Substitutions in a minibinder against a Moritella DUF2787 domain-containing protein

The target was a DUF2787 domain-containing protein from Moritella, possibly a single domain of it: MKLNFDSDSLLVPVTQDLMNLLAKVAQEQEIPTGTNTIVFNFRDSTYSNKKGGYHPVEISITCNGGLWQFDYITSFSYQGYPYPELAKEIDFDMSNGTGLVYPLPMRALHEVMDFYPTWEMNFIDYQDSGAFDEVKLSTF

The starting design was a 93-residue minibinder: GKEYSISVSEYFEKGYDHEKVLKYVEALAKLFKKVAESVGAEEFSIERNENGKVTKVTMKYRDGNIITYIEIIVEYKDGKPRKVTISRKEIVQ

Folding the sequences together gives this model.
């Protein structure tokens, strides 16, 4: 499946490398005809609160007028005591214009967007090196 | 309050991710400094080791009757990051 992204809708500086990464993942999977939203889930099956590992990432994109737009880019970490559970740690929410960088309070997206390039470069390098051994798509 | 940590043991064993962890921590420290100024934090500090690498970032701020303490601690072994702990504590007065 070819993903043509709407570069005019970007609220964070998403790179062509990330767009290409998502397009490659989508081509490797059979996407139902009529799909309007794709949610990518990248997981390290060995990640745990005891051993650490690569934090799971969820990326949502929605097609509007034949062009794909980013809804959110989110990573999760185990948080809490005594029974840690996965919770959002990083959230670039383009749909709502908000940003979360745990443990900071939620802020307007522009206040945290300078952090995005560092996060993205690391994510792409981790995926390219095979850190996420489970990649699943949910389609709507 | 809630608390979480990021273990860097996997990065150390692989050896190739140490610079990414350092860049990530520097970017967090810069973001935390910007936010501390925005919220009028009562305390903010960045501590560094002899090589100029972040060892600790702390922030204390007040919002109404809630005092929030935020802390990043980076532990090093042989000059490389071994563990990054990020924590948040809230105290209601």
């Amino acid at each position: 499946m070819k993903l043509n992204f709407d570069s005019d809708s970007l609220l964070v500086p998403v790179t062509q490398d990330l767009m290409n990464l998502l397009a490659k993942v989508a081509q490797e999977q059979e996407i139902p005809t009529g799909t309007n939203t794709i949610v990518f889930n990248f997981r390290d099956s060995t990640y745990s609160n005891k051993k650490g590992g690569y934090h799971p990432v969820e990326i949502s994109i929605t097609c509007n007028g034949g062009l794909w737009q980013f809804d959110y880019i989110t990573s999760f970490s185990y948080q809490g005591y005594p029974y840690p559970e996965l919770a959002k740690e990083i959230d670039f929410d383009m749909s709502n214009g908000t940003g979360l960088v745990y443990p900071l309070p939620m802020r307007a997206l522009h206040e945290v967007m300078d952090f995005y390039p560092t996060w993205e470069m690391n994510f792409i390098d981790y995926q390219d090196s095979g850190a996420f051994d489970e990649v699943k798509l949910s389609t709507f | 309050g809630k608390e979480y940590s990021i273990s860097v043991s996997e990065y150390f064993e692989k050896g190739y991710d140490h610079e990414k962890v350092l860049k990530y921590v520097e970017a967090l420290a810069k973001l935390f400094k910007k936010v501390a100024e925005s919220v009028g934090a009562e305390e903010f500090s960045i501590e560094r080791n002899e090589n100029g690498k972040v060892t600790k970032v702390t922030m204390k701020y007040r919002d109404g009757n809630i005092i929030t303490y935020i802390e990043i601690i980076v532990e090093y072994k042989d000059g490389k990051p071994r563990k990054v702990t990020i924590s948040r504590k809230e105290i209601v007065q």

The site combined a helical face of the target, bearing Phe115, Thr118 and Asn122, with a largely nonpolar stretch from Val101 to Leu104. Along the binder's first helix, Tyr24, Ala27 and Leu28 gathered around target Phe115, while Leu31, Phe32 and Val35 met target Leu104. Binder Lys20 and Lys34 formed salt bridges with target Asp125 and Asp114, respectively. From the binder's strands, Ile70, Ile86 and Arg88 converged on target Pro103.

All structures and binding effects described here were computed, and none was measured. At each step a script made substitutions in the incumbent, the best design so far, and the variant was compared with it. Substitutions always refer to the binder.

1. Introduced into the binder, Phe32Tyr + Ile70Thr left predicted affinity about the same. Both original residues, in the first helix and fourth strand, had touched target Pro103 and Leu104. In a shifted pose, Tyr32 kept only Leu104 and Thr70 only Pro103. The patch apparently tolerated these more polar side chains, and the starting design remained the incumbent.

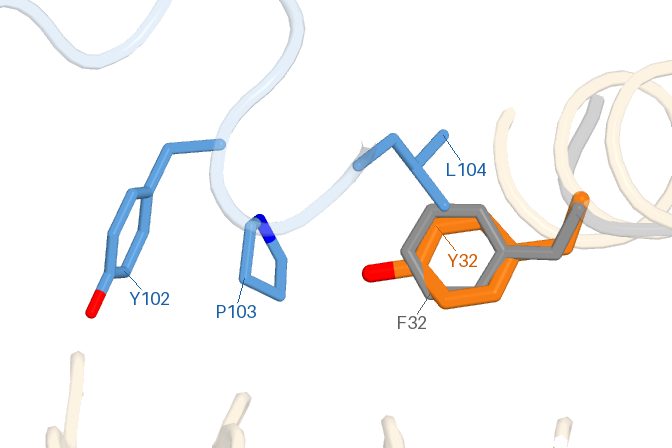
Phe32Tyr is shown near target Tyr102, Pro103 and Leu104, with the old side chain gray, the new one orange and target residues blue. The close-ups each come from a single predicted structure, whose polar contacts are dashed; the text counts only contacts that most of the models share.

2. With Ile6Asp + Ser7Thr, affinity was expected to stay put. Neither first-strand position had held a steady contact. Asp6 hydrogen-bonded to target Tyr102 and the backbone of target Gly80, while Thr7 stayed unengaged. New hydrogen bonds may only repay the cost of taking polar groups out of water, which could explain why the pair earned no place.

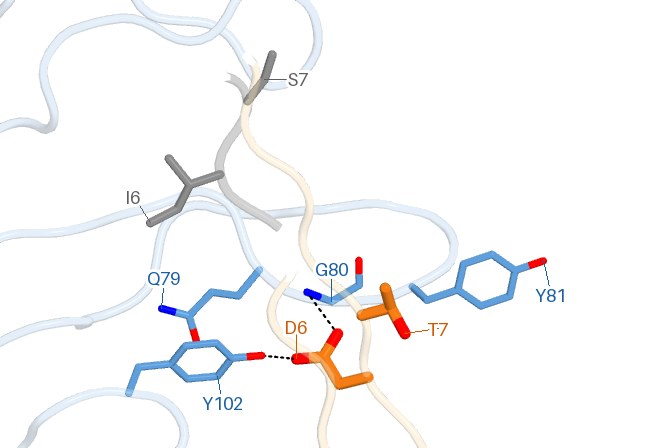
Ile6Asp + Ser7Thr is shown near target Gly80 and Tyr102, with the old binder laid onto the new pose.

3. In the calculations, Lys14Met + Ala27Leu appeared to compromise binding. Loop residue 14 only grazed the target around Tyr54, before and after. Leu27 met the same target residues as alanine, Phe115 and Thr118, but the pose moved. A larger side chain may have crowded this close approach of helices, although the step did not separate the substitutions. Both were dropped.

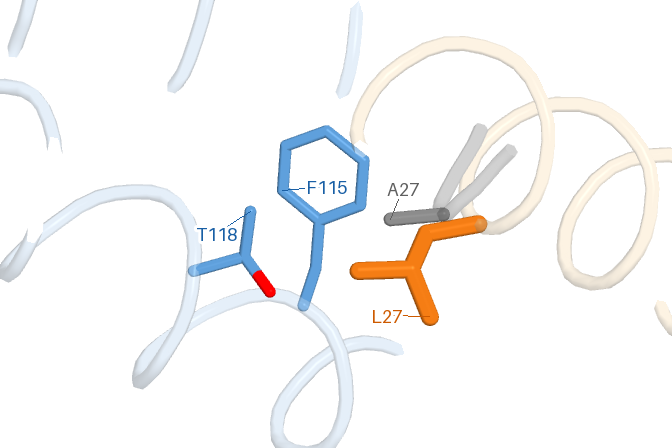
Ala27Leu is shown against target Phe115 and Thr118.

4. When introduced into this binder, Ile6Lys + Ser87Thr had no clear effect on predicted binding. Lys6, like isoleucine, found no steady partner, and Thr87 in the fifth strand lost serine's faint touch on target Pro103. Binder Glu10 gained contact with target His55, but these peripheral changes left the incumbent in place.

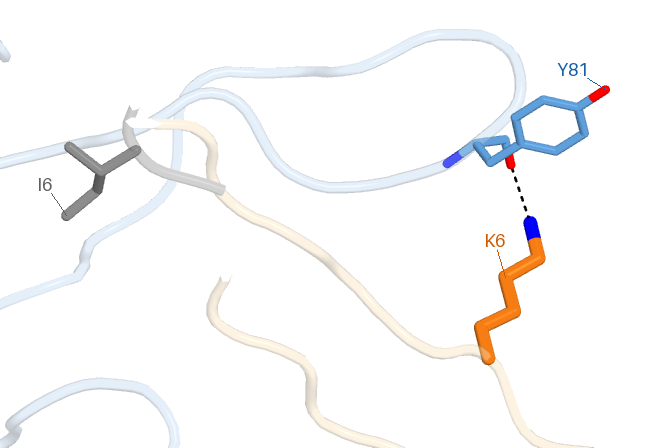
Ile6Lys is shown near target Tyr81, with the old binder laid onto the new pose.

5. Tyr4Phe + Arg88Glu gave a modelled affinity that was essentially conserved. First-strand residue 4 lost a marginal contact with target Tyr102. In a shifted pose, Glu88 still lay against target Pro103 but lacked arginine's hydrogen bond to its backbone. Neither that bond nor the positive charge seemed essential here, and the incumbent stood.

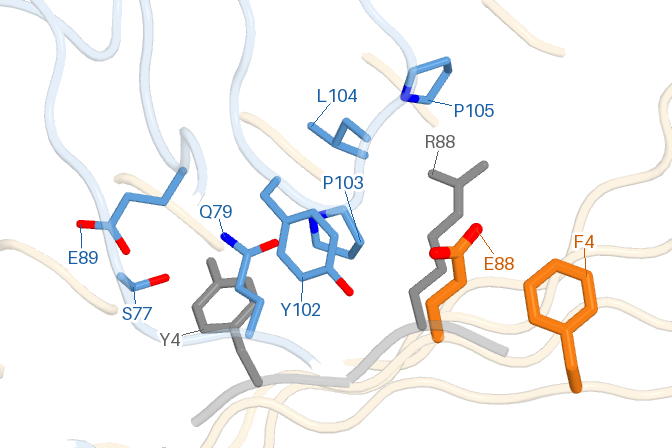
Arg88Glu + Tyr4Phe is shown with target Tyr102, Pro103 and their surroundings.

6. With Leu31Gln + Phe32Tyr, affinity was predicted to fall sharply. Leu31 had nestled among target Val101, Leu104 and Val112. Glutamine lost Leu104 and hydrogen-bonded to the backbone of target Glu111, while Tyr32 again lost target Pro103 and the pose moved. Because Phe32Tyr had been tolerated in step 1, the likelier cause was a polar amide placed in a hydrophobic patch. The pair was discarded.

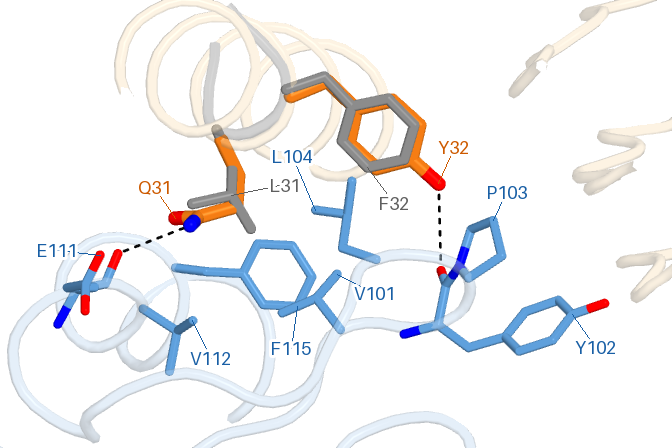
Leu31Gln + Phe32Tyr is shown among target Val101, Pro103, Leu104, Glu111 and Val112.

7. Lys34Ile + Val39Trp appeared neutral in the model. Ile34 gave up the salt bridge to target Asp114. Farther along the helix, where valine had only brushed target Arg107, tryptophan spread over target Leu104, Pro105 and Arg107, while binder Val35 and Ile70 lost contact with Arg107 and Leu104, respectively. Gains and losses may have cancelled, and neither substitution was kept.

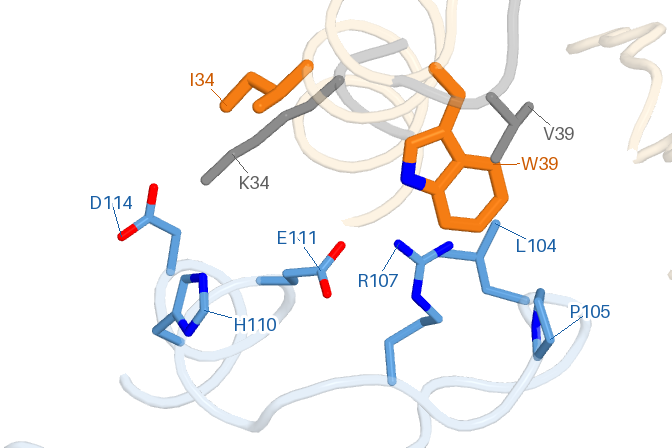
Val39Trp + Lys34Ile is shown with target Leu104, Pro105, Arg107 and Asp114.

8. When introduced, Glu10Lys + Lys34Gln impaired predicted binding. First-strand residue 10, previously without a steady partner, now skimmed target His55 and Tyr126, and Gln34 lost the bridge to target Asp114. The pose shifted, giving binder Lys14 a salt bridge to target Asp44 but loosening binder Lys20 from target Asn122 and Tyr126. Either the charge reversal or the lost bridge could have been responsible, and the incumbent stayed.

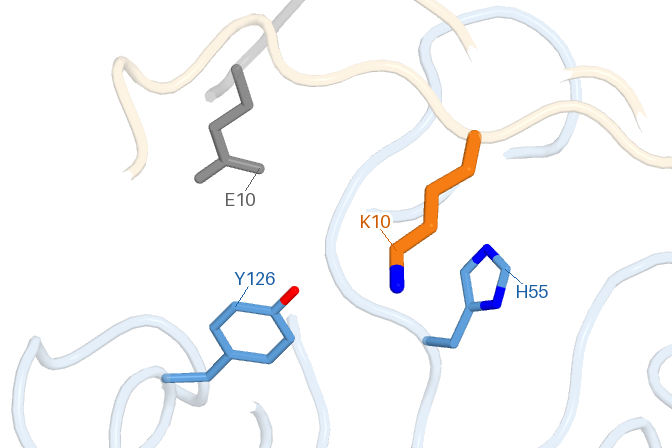
Glu10Lys is shown near target His55 and Tyr126, with the old binder laid onto the new pose.

9. Introduced together, Glu10Phe + Phe32Trp severely compromised computed affinity. The variant could not be placed reliably on the target, so no new contacts explained its rejection. Tryptophan may have been too large for the space Phe32 occupied beside target Pro103 and Leu104, but the aromatic ring at position 10 could also have been at fault.

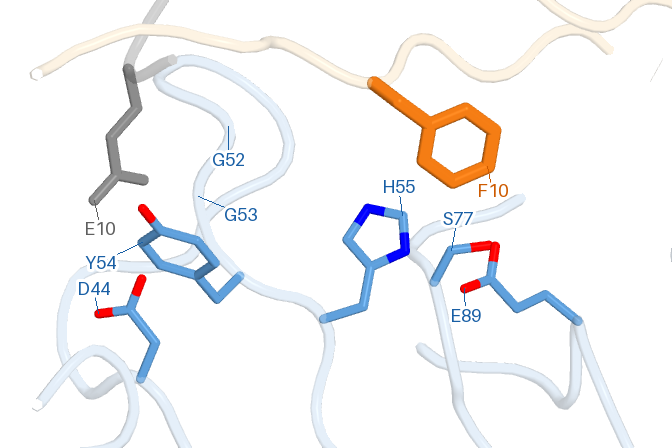
Glu10Phe is shown near target Gly53, Tyr54 and His55, with the variant laid onto the earlier design's pose.

10. With Tyr11Val + Lys14Tyr, affinity was expected to hold roughly level. First-strand residue 11 had no steady target contact in either form, and Tyr14 lost lysine's glancing approach to target Tyr54. Although the pose shifted, neither side chain seemed to matter much in this setting, and the incumbent was retained.

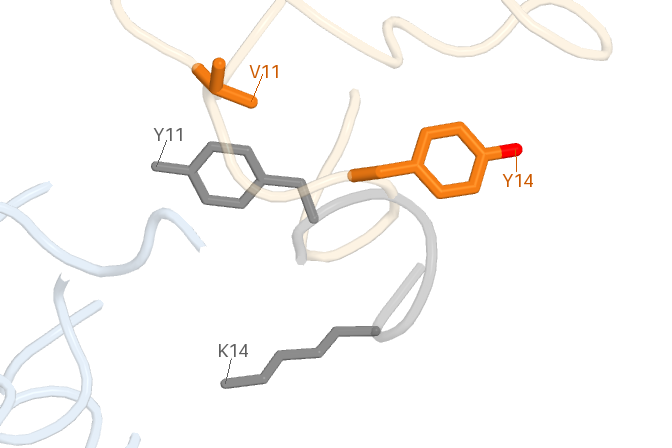
Lys14Tyr + Tyr11Val is shown with the old binder laid onto the new pose and no target residue close enough to draw.

11. By computation, Lys34Arg + Tyr61Arg appeared neutral. Arg34 preserved the salt bridge to target Asp114 and added a hydrogen bond to the backbone of target Glu111. Third-strand residue 61 lost its slight contact with target Pro105. Arginine seemed an adequate stand-in for lysine at position 34, as their shared charge would suggest, but the pair was not adopted.

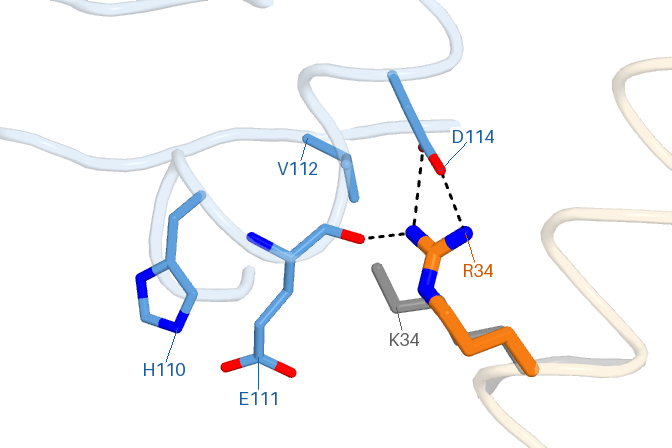
Lys34Arg is shown with target His110, Glu111, Val112 and Asp114.

12. When placed in the binder, Glu3Phe + Ala27Leu weakened predicted binding. First-strand residue 3 made no steady contact before or after, while Leu27 again met target Phe115 and Thr118. Leucine had now lost with different companions, here and in step 3, strengthening the inference that position 27 had little room. The incumbent kept its alanine.

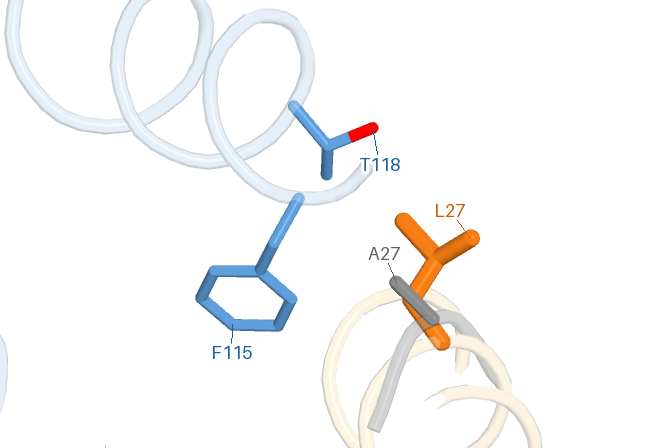
Ala27Leu is shown beside target Phe115 and Thr118.

13. Ser7Leu + Leu31Val left modelled affinity largely conserved. Residue 7 stayed off the interface. Val31 kept target Val101 and Val112 and traded Leu104 for Phe115, while binder Lys34 and Ser38 gained contacts with target Glu111. The pair was not kept, but the contrast with glutamine in step 6 suggested that nonpolar character mattered more than exact shape at position 31.

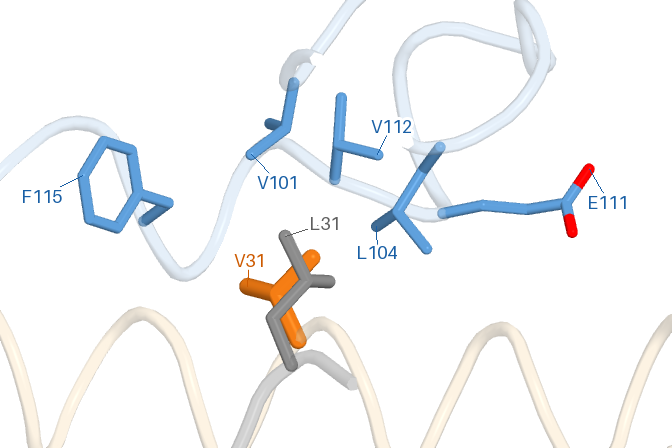
Leu31Val is shown among target Val101, Leu104, Val112 and Phe115.

14. With Ile6Glu + Ser7Ala, affinity was predicted to stay about where it was. Unlike isoleucine, Glu6 rested against target Tyr102 and hydrogen-bonded to it, while residue 7 still found no partner. As in step 2, a carboxylate reached the tyrosine without evident benefit, and the starting design remained the incumbent.

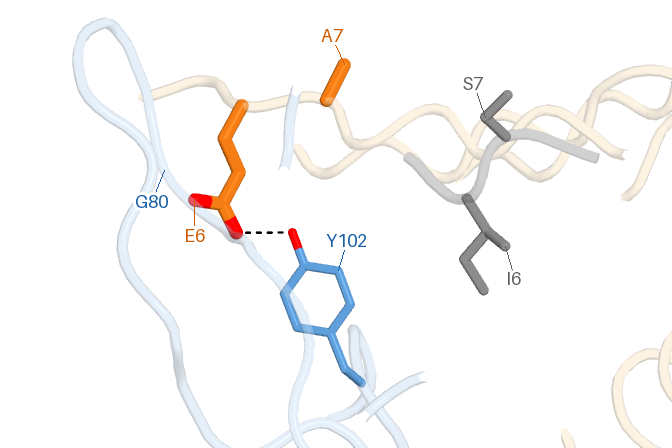
Ile6Glu + Ser7Ala is shown near target Gly80 and Tyr102, with the old binder laid onto the new pose.

15. In the calculations, Tyr24Leu + Ile86Leu appeared to boost binding. Leu24 kept tyrosine's contact with target Phe115, and Leu86 reached target Tyr102 as well as Pro103. The pose shifted, and binder Arg88 gained a hydrogen bond to the backbone of target Leu104. A smaller helix residue and a differently branched strand residue may have let the surfaces settle together, though neither could be credited alone. This variant became the incumbent.

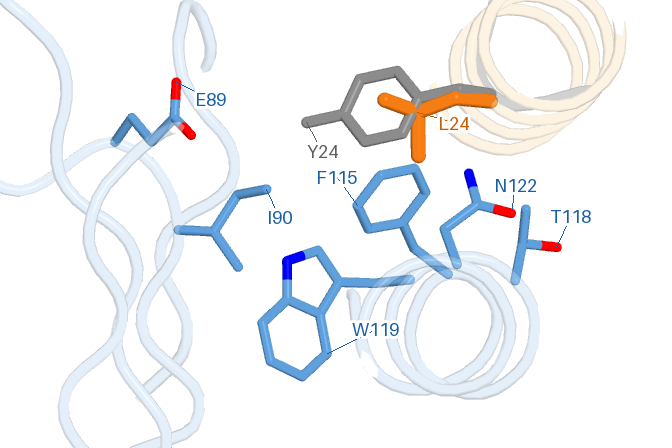
Tyr24Leu is shown near target Phe115, Thr118, Trp119 and Asn122.

16. When introduced into the new incumbent, Ala27Ser + Val35Ile had little effect on predicted binding. Ser27 kept alanine's contacts and hydrogen-bonded to target Thr118, consistent with a small residue fitting there. Ile35 added target Glu111 to valine's contacts with Leu104 and Arg107, but binder Leu31 lost target Leu104. The pair was not carried forward.

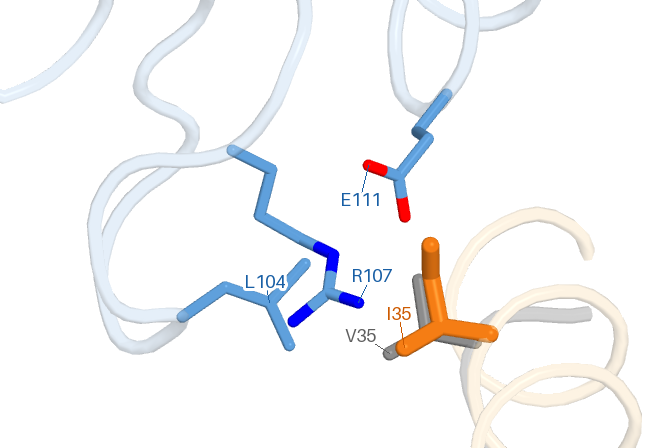
Val35Ile is shown with target Leu104, Arg107 and Glu111.

17. Ala27Ser + Arg88Trp gave a computed affinity that was greatly reduced. Ser27 behaved as in step 16, pointing to tryptophan as the likelier cause. Arg88 had hydrogen-bonded to the backbone of target Pro103 and Leu104 and touched Pro105, whereas Trp88 merely leaned on Pro103 in a shifted pose. Since glutamate had been tolerated in step 5, albeit in the starting design, ring bulk seemed a better explanation than lost bonds alone. The incumbent stood.

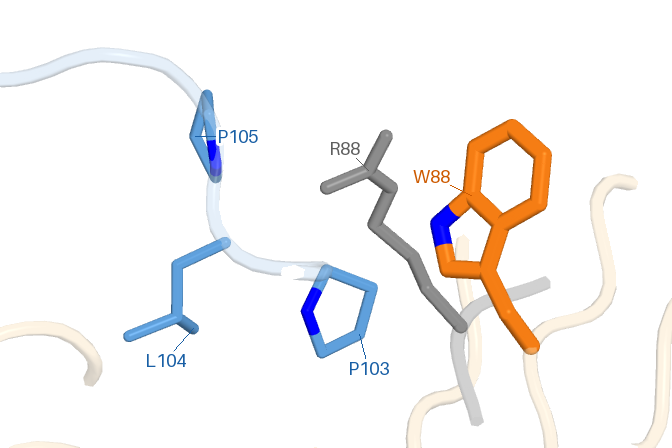
Arg88Trp is shown against target Pro103, Leu104 and Pro105.

18. With Ile6Glu + Phe32Thr, affinity was predicted to increase. In the incumbent, Ile6 already touched target Tyr102 and bonded to it through its own backbone; glutamate kept that bond and exchanged the packing for a side-chain hydrogen bond. Thr32 retained target Leu104 but released Pro103. The helix contacts rearranged, with binder Leu24 reaching target Thr118 and binder Ser38 bonding to target Arg107, while binder Leu28 left target Phe115. Ile6Glu had brought no gain in step 14, so the smaller residue 32 may have helped, but the changed background left the credit uncertain. Both substitutions were kept.

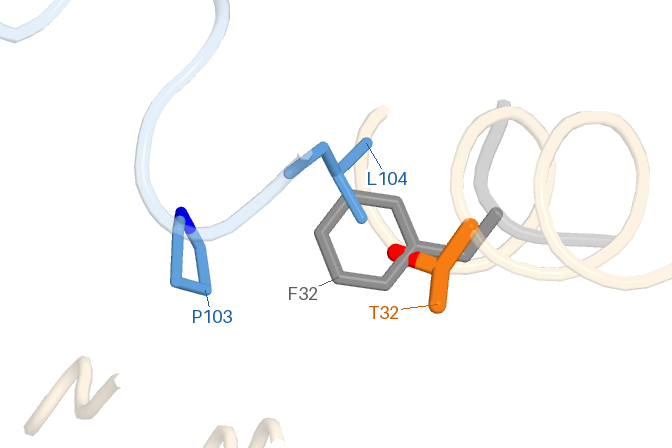
Phe32Thr is shown beside target Pro103 and Leu104.

The best design overall carried Ile6Glu + Tyr24Leu + Phe32Thr + Ile86Leu: GKEYSESVSEYFEKGYDHEKVLKLVEALAKLTKKVAESVGAEEFSIERNENGKVTKVTMKYRDGNIITYIEIIVEYKDGKPRKVTLSRKEIVQ

It was predicted to bind far better than the starting design, with a confidently modelled interface. That interface also included binder Val8 against target Gln79 and Tyr102, and binder Tyr16 against target Gly53, Tyr54 and Tyr126.

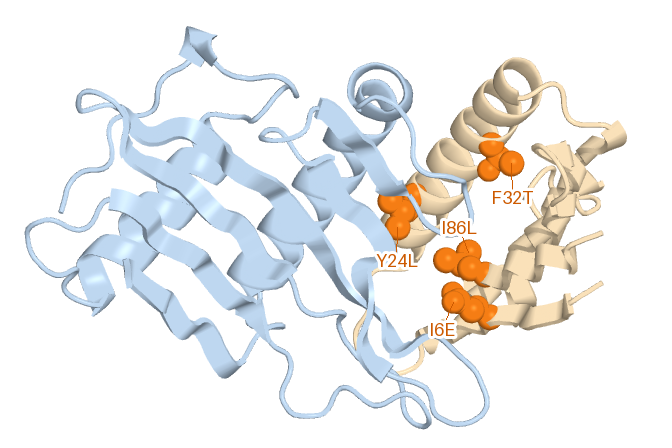
The whole final complex is shown with the target pale blue, the binder pale orange and the side chains that differ from the start as orange spheres.

Against this target, the predictions favored a binder helix with a compact, mostly nonpolar face: leucine at 24 and alanine or serine at 27 against target Phe115 and Thr118, and leucine or valine at 31 against target Val101 and Val112. Flanking that face, binder Lys20 paired with target Asp125, and lysine or arginine at 34 with target Asp114, although one variant lost the latter bridge without net cost. Around the target loop from Tyr102 to Leu104, the favored binder set was Glu6, Thr32, Ile70, Leu86 and Arg88, combining aliphatic packing with hydrogen bonds. The gains came in pairs, Leu24 with Leu86 and Glu6 with Thr32, so the evidence supported them as pairs. The predictions argued against leucine at 27, a polar amide at 31 and tryptophan at 88, and less certainly against tryptophan at 32 or replacing binder Glu10. Added hydrogen bonds often left predicted binding unchanged, so the fit of each side chain seemed the better guide.